The target is the DUF2087 domain-containing protein from Lactobacillus.

Target sequence: MAGKRKNRLLVLSYLATKFEPEKKYSEQDVNLILMGLIDNYVTRRRDLIEYNFLNRTDDGRLYWRSK

Starting minibinder sequence: MNENEDELEEKLLAALMELVDAIMNGEDNVEEKLEELLKLAAKLLGISLSEAINEFRNVIEKAKKEAGRELTKDDVIEALFEFVKEVMDLLDQ

All structures and effects described here are computed predictions, plausible but not verified by measurement.

What does Lys85Met do in helix 4 of the starting binder?

Prediction: It is predicted to diminish binding sharply. Lys85 rests against target Leu10, and although methionine could suit such a hydrophobic neighbor, the variant cannot be placed reliably on the target. The starting design remains the reference, the best so far, on which each trial builds.

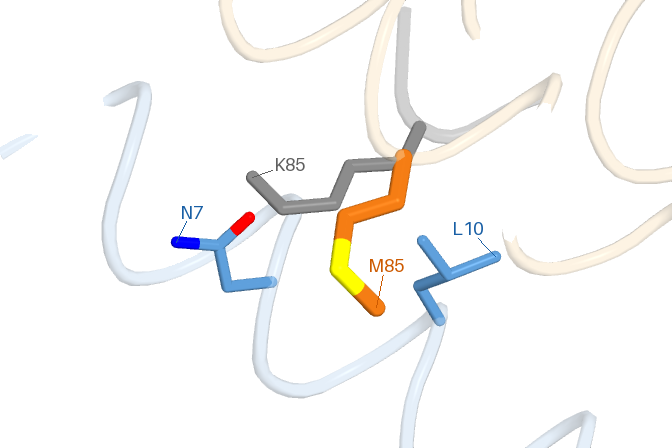
Lys85Met near target Asn7 and Leu10, with the old side chain gray, the new one orange and target residues blue. These views use one predicted model apiece and draw its polar contacts as dashes; the text follows the consensus of the predictions, so the two can differ.

What happens with Lys85His/Asp92Ser?

Prediction: Binding is expected to diminish greatly. In the reference, Lys85 meets target Leu10 and Asp92 forms a salt bridge with target Lys6. The variant's position is uncertain, and neither mutation can be blamed separately.

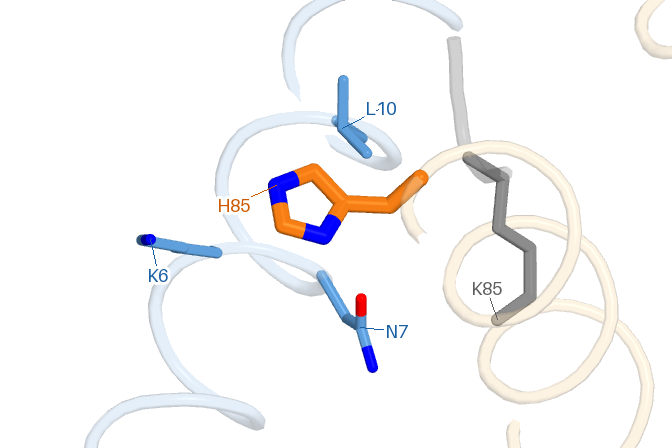
Lys85His near target Lys6, Asn7 and Leu10.

Does Met1Ser, at the binder's N-terminus, matter?

Prediction: It is predicted to diminish binding. Neither side chain keeps in touch with the target from this loop, so the contacts offer no explanation.

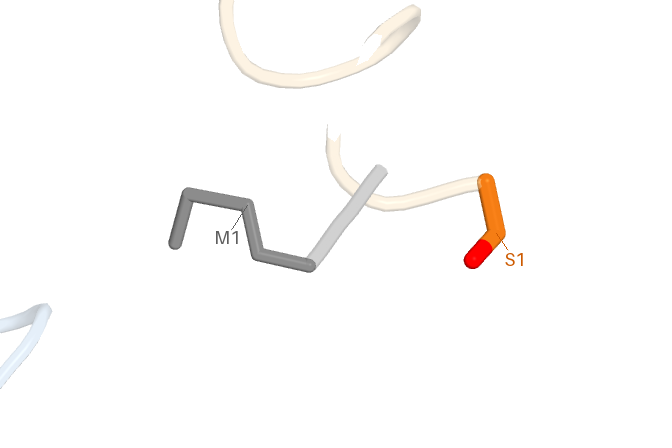
Met1Ser, with the old binder laid onto the new pose and no target residue nearby.

How does Leu91Trp fare in helix 4?

Prediction: Modelled binding diminishes steeply. Leu91 only grazes target Lys6, and with tryptophan no dependable complex emerges. The large ring may be hard to accommodate at this edge.

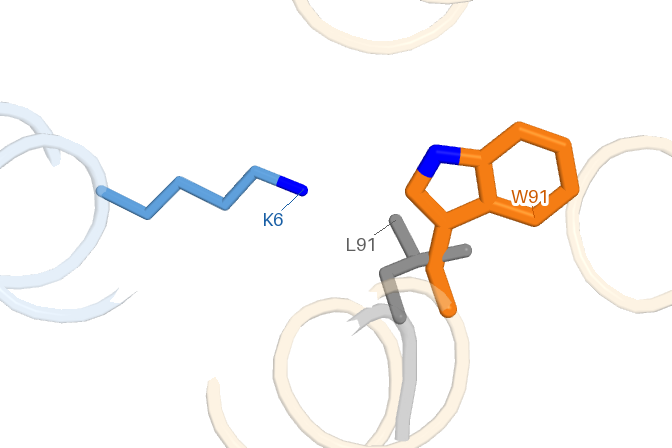
Leu91Trp beside target Lys6.

What is the effect of Lys85Phe?

Prediction: This mutation is predicted to diminish binding greatly. An aromatic ring replaces the flexible, charged chain beside target Leu10, and the binder's placement becomes uncertain. Hydrophobicity alone seems insufficient here.

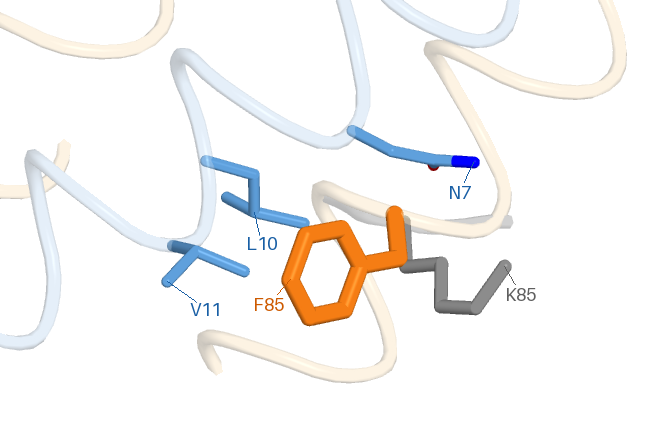
Lys85Phe, laid onto the earlier design's pose, near target Asn7, Leu10 and Val11.

What does Glu9Val do in helix 1?

Prediction: It is predicted to boost binding, and the variant becomes the reference. Glu9 both packs against target Lys6 and pairs with its charge. Valine keeps the packing, while binder Glu5 takes up a salt bridge to Lys6 and binder Met88 gains contact with target Leu10. The lysine may be better served by separate partners for its hydrocarbon stem and charged tip.

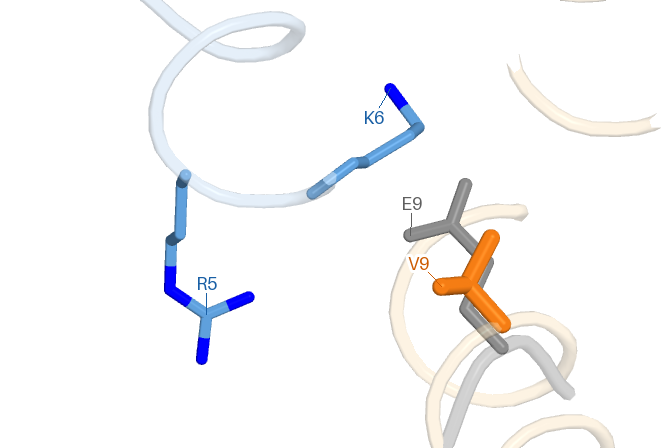
Glu9Val beside target Arg5 and Lys6.

How does Met17Leu/Leu91Tyr compare with the reference?

Prediction: The pair is expected to diminish binding sharply. Met17, in helix 1, lies against target Ser13, Thr17, Phe53 and Lys67, whereas leucine reaches only Lys67. Tyr91 settles against target Lys6 and binder Phe81 gains target Thr17, but the salt bridge from binder Glu5 disappears. Branched leucine may lack methionine's reach, though this trial does not isolate that change.

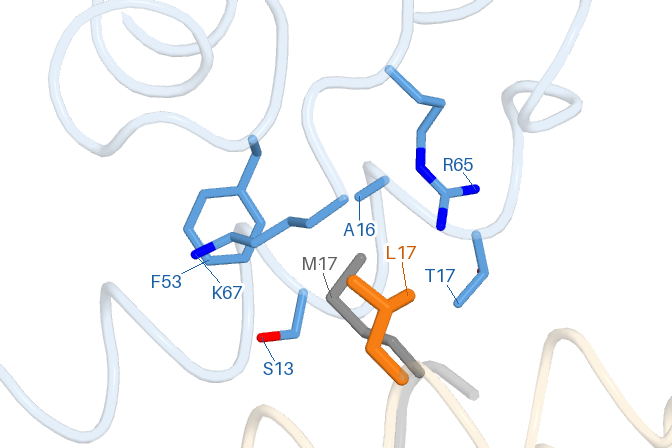
Met17Leu among target Ser13, Ala16, Thr17, Phe53, Arg65 and Lys67.

What happens with Leu16Asn/Met88Val, in helices 1 and 4?

Prediction: Together they are predicted to boost binding, and both join Glu9Val in the reference. Asn16 gives up leucine's faint contact with target Leu10, and Val88 also leaves Leu10 while staying against target Lys6. Elsewhere on the binder, Glu5 now packs against Lys6, Asp6 forms a salt bridge to it, and Asp21 meets target Pro21. Helix 1 may be seated better, but neither mutation can take sole credit.

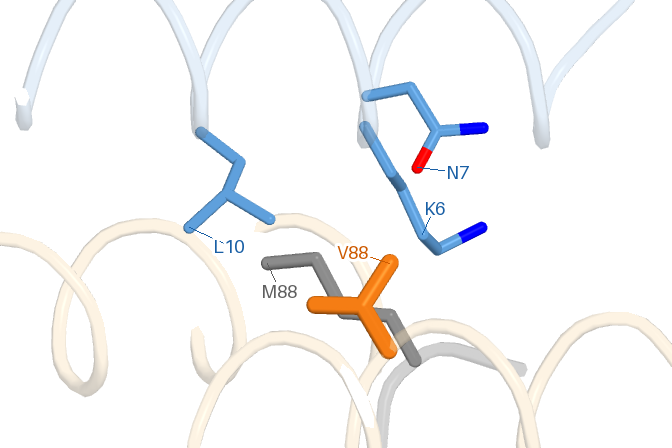
Met88Val near target Lys6, Asn7 and Leu10.

What does Lys85Phe do in this new reference?

Prediction: Again, predicted binding diminishes greatly. Replacing the lysine beside target Leu10 leaves no trustworthy arrangement of the two proteins, just as in the starting design.

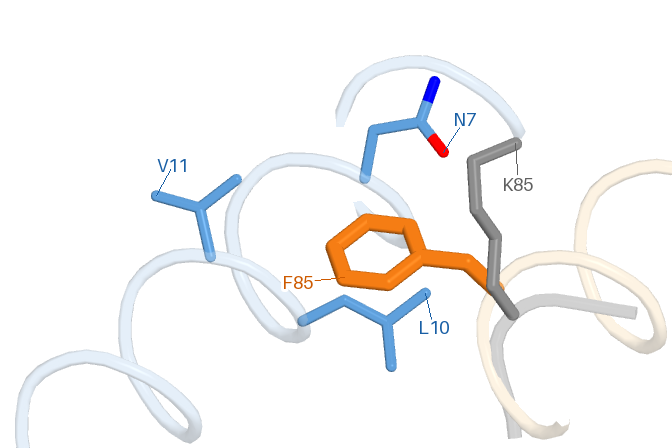
Lys85Phe near target Asn7, Leu10 and Val11.

How does Lys43Arg/Lys85Phe fare?

Prediction: It is expected to diminish binding severely. Lys43, in helix 2, has no lasting target contact, and arginine preserves its charge. The complex is as uncertain as with Lys85Phe alone, which probably accounts for the result.

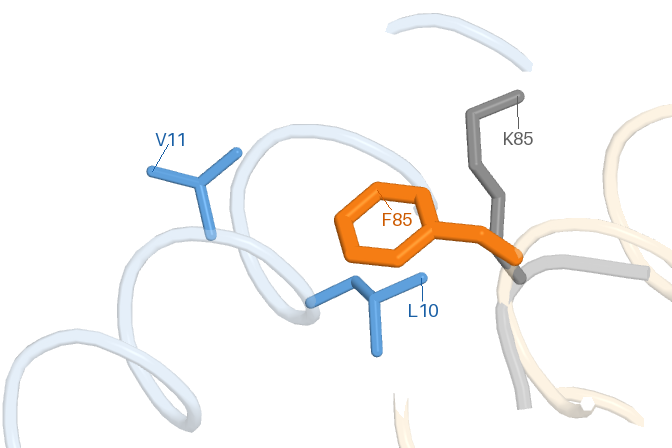
Lys85Phe near target Leu10 and Val11.

What follows from reversing a charge in helix 4 with Glu86Arg?

Prediction: Binding is predicted to stay about the same, and the mutation is not kept. Neither residue engages the target steadily. The salt bridge between binder Asp92 and target Lys6 disappears, suggesting that this reference can manage without it.

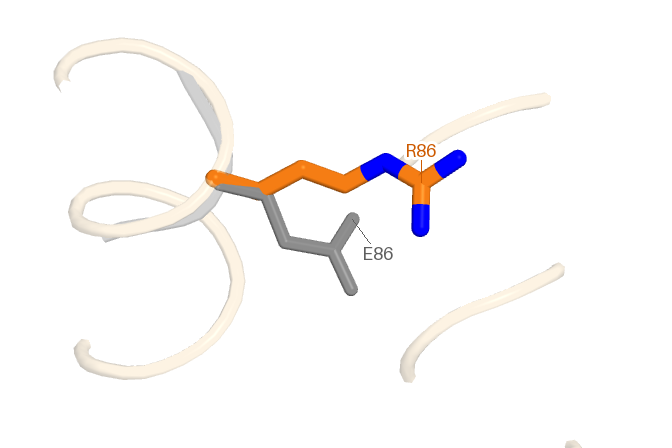
Glu86Arg, with no target residue close enough to draw.

What is the effect of Asn29Thr/Lys85Phe?

Prediction: Computed binding diminishes sharply. Asn29 sits in a loop with no steady target partner, while Lys85 borders target Leu10. As in the other Lys85Phe trials, the binder finds no reliable position.

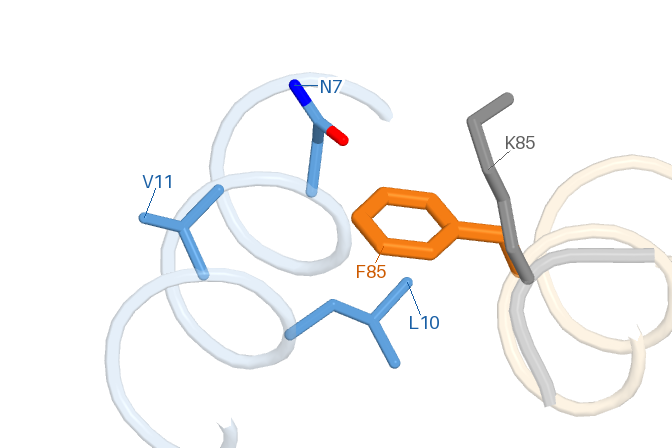
Lys85Phe beside target Asn7, Leu10 and Val11.

What happens with Leu45Ala/Phe81Tyr?

Prediction: The pair is predicted to diminish binding. Phe81, in helix 4, lies across target Leu10, Ser13, Tyr14 and Thr17. Tyrosine keeps these contacts and adds hydrogen bonds to Ser13 and to the backbone of Ser13 and Tyr14. Binder Glu78 gains packing against Tyr14, while binder Asp92 loses its salt bridge. The new bonds may not repay the cost of taking a hydroxyl out of water. Alternatively, Leu45Ala may unsettle helix 2, although that position makes no steady target contact.

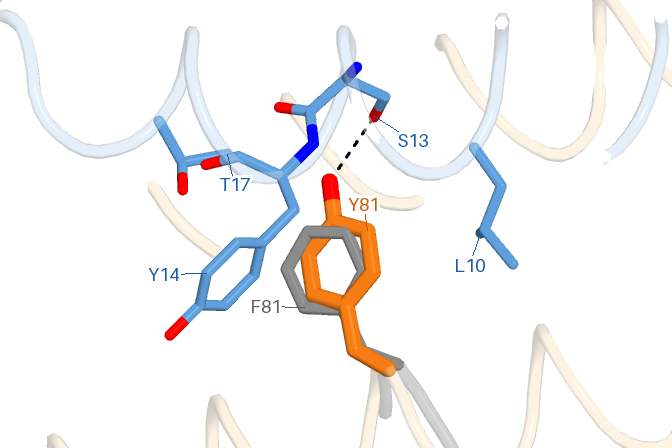
Phe81Tyr among target Leu10, Ser13, Tyr14 and Thr17.

What does Phe81Asn do?

Prediction: It is expected to diminish binding greatly. Of the ring's target partners, asparagine retains only Tyr14. Binder Val84 loses target Leu10, binder Met17 trades target Thr17 for Ala16, and binder Asp6 loses its salt bridge. New contacts from binder Leu13 to target Ser13 and binder Glu78 to target Lys18 apparently cannot replace a broad nonpolar ring.

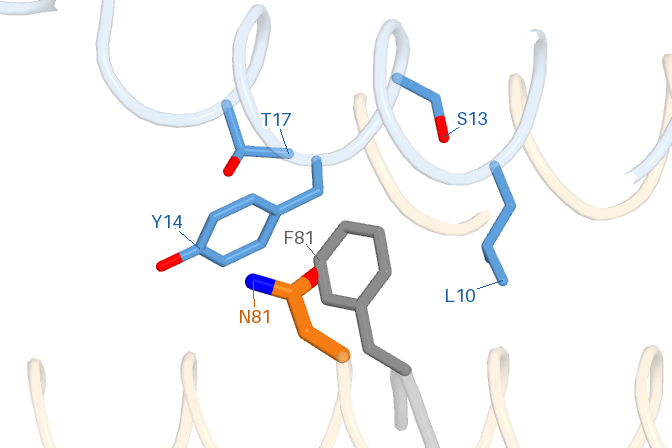
Phe81Asn among target Leu10, Ser13, Tyr14 and Thr17.

How does Leu13Val/Phe81Tyr fare?

Prediction: Binding is predicted to diminish steeply. Leu13, in helix 1, nestles against target Leu9 and Leu10, but the shorter valine merely brushes Leu9 and Ser13. Tyr81 hydrogen-bonds to the target's Ser13 backbone and to Thr17, against which it no longer packs. Binder Glu78 gains contacts with target Tyr14 and Lys18, while helix 1 loses some with target Lys6 and Pro21. Poorer packing at binder position 13 plausibly contributes, though neither mutation is tested alone.

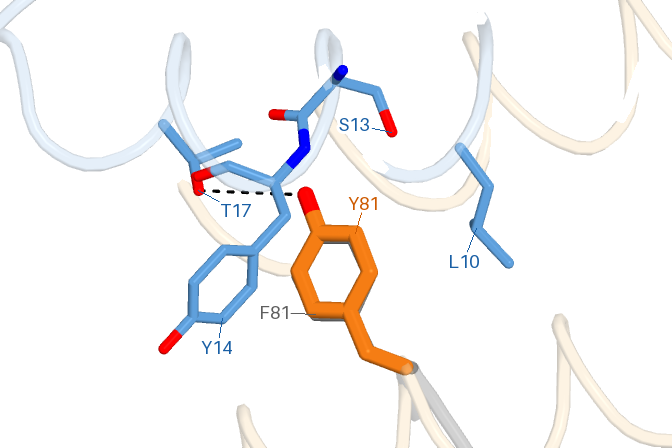
Phe81Tyr beside target Leu10, Ser13, Tyr14 and Thr17.

What about Glu78Asp/Phe81Tyr, both in helix 4?

Prediction: These mutations are expected to diminish binding greatly. Position 78 exchanges a hydrogen bond to target Tyr14 for a salt bridge to target Lys18, and Tyr81 covers only target Leu10 and Tyr14. The tyrosine variants all fall behind, which suggests, without proving, that the hydroxyl is unwelcome.

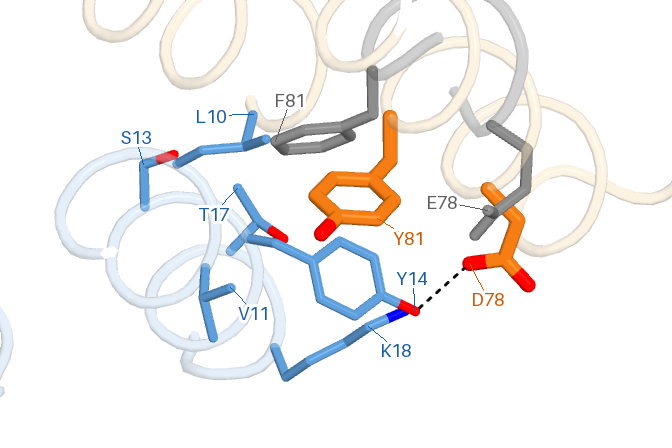
Glu78Asp/Phe81Tyr near target Leu10, Ser13, Tyr14, Thr17 and Lys18.

What does Glu10Ile do in helix 1?

Prediction: It is predicted to diminish binding. Glu10 forms a salt bridge with target Arg5, whereas isoleucine finds no steady partner. Binder Glu5 loses its packing against target Lys6, binder Asp6 loses its bridge, and binder Met17 parts from target Lys67. Unlike neighboring position 9, this site appears to benefit from an acid.

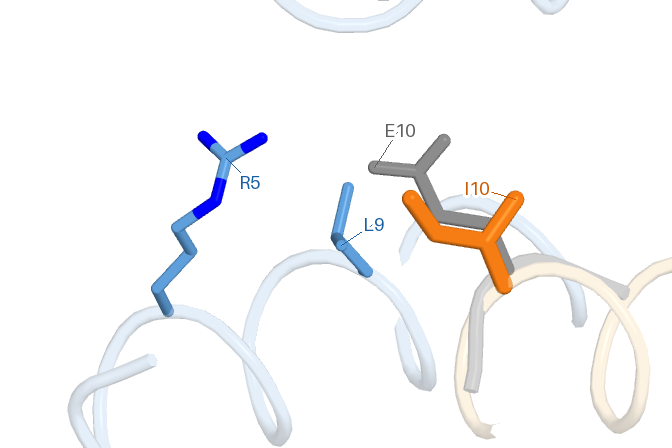
Glu10Ile near target Arg5 and Leu9.

How does Lys85Val compare with the reference?

Prediction: Modelled binding diminishes sharply. With a short, branched residue replacing the lysine beside target Leu10, the complex is again uncertain. Every replacement tried here gives up a full positive charge, so charge may matter, but the contacts reveal no partner for it.

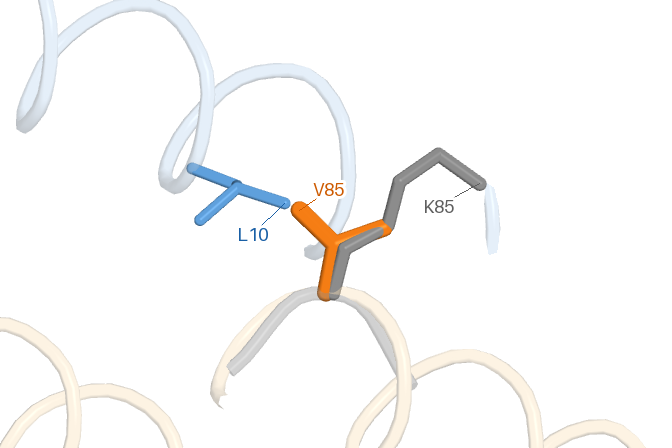
Lys85Val, laid onto the earlier design's pose, beside target Leu10.

What happens with Asp92Leu, near the end of helix 4?

Prediction: It is predicted to diminish binding greatly. The salt bridge to target Lys6 gives way to packing against target Gly3. Binder Glu78 gains packing with target Tyr14, but binder Glu5 and Met17 lose theirs with target Lys6 and Lys67, respectively. Since Glu86Arg loses the same bridge without evident cost, the broken bridge alone is an unlikely explanation, and leucine may also shift how the binder sits.

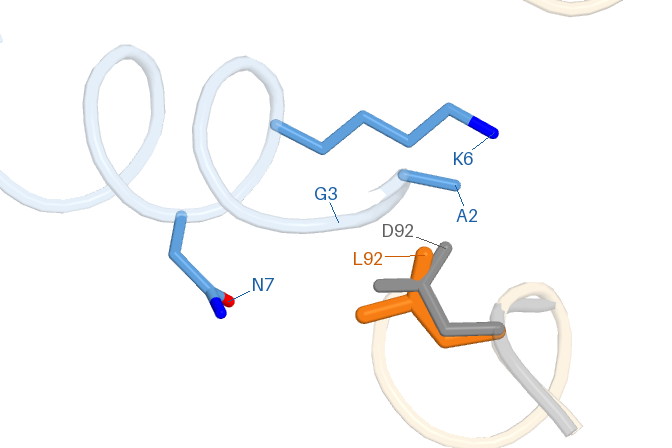
Asp92Leu near target Ala2, Gly3, Lys6 and Asn7.

Which design comes out best overall?

Prediction: It is the one carrying Glu9Val/Leu16Asn/Met88Val. Together these mutations are predicted to boost binding greatly over the start, and the interface is modelled with confidence.

Final sequence: MNENEDELVEKLLAANMELVDAIMNGEDNVEEKLEELLKLAAKLLGISLSEAINEFRNVIEKAKKEAGRELTKDDVIEALFEFVKEVVDLLDQ

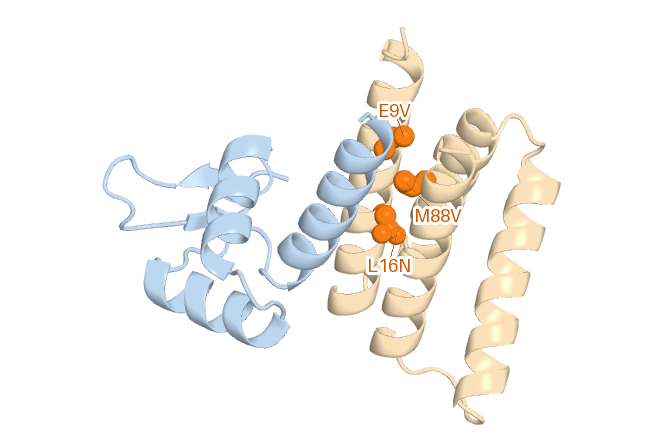
The whole final complex, with the target pale blue, the binder pale orange and side chains that differ from the start as orange spheres.

What does this target want from a binder?

The predictions favor a largely nonpolar face built from binder helices 1 and 4. Leu13 covers target Leu9 and Leu10, the long, flexible Met17 reaches target Ser13, Thr17, Phe53 and Lys67, and the Phe81 ring spans target Leu10, Ser13, Tyr14 and Thr17. Binder Val20 adds packing against Thr17, while binder Val84 and Lys85 flank Leu10.

Around that face, they favor acids opposite the target's basic residues: binder Glu5, Asp6 and Asp92 for Lys6, Glu10 for Arg5, and Asp21 for Arg65. Binder Glu78 supplies a hydrogen bond to target Tyr14. Compact valines at binder positions 9 and 88 suit target Lys6, although Val88 is tested only together with Asn16.

The predictions argue against replacing binder Lys85, putting a small polar residue at 81 or tryptophan at 91, and making 10 or 92 hydrophobic. Met1Ser is also disfavored, for no clear reason. Less certainly, because they appear only in pairs, Leu13Val, Met17Leu and Phe81Tyr are best avoided, even where the tyrosine adds hydrogen bonds.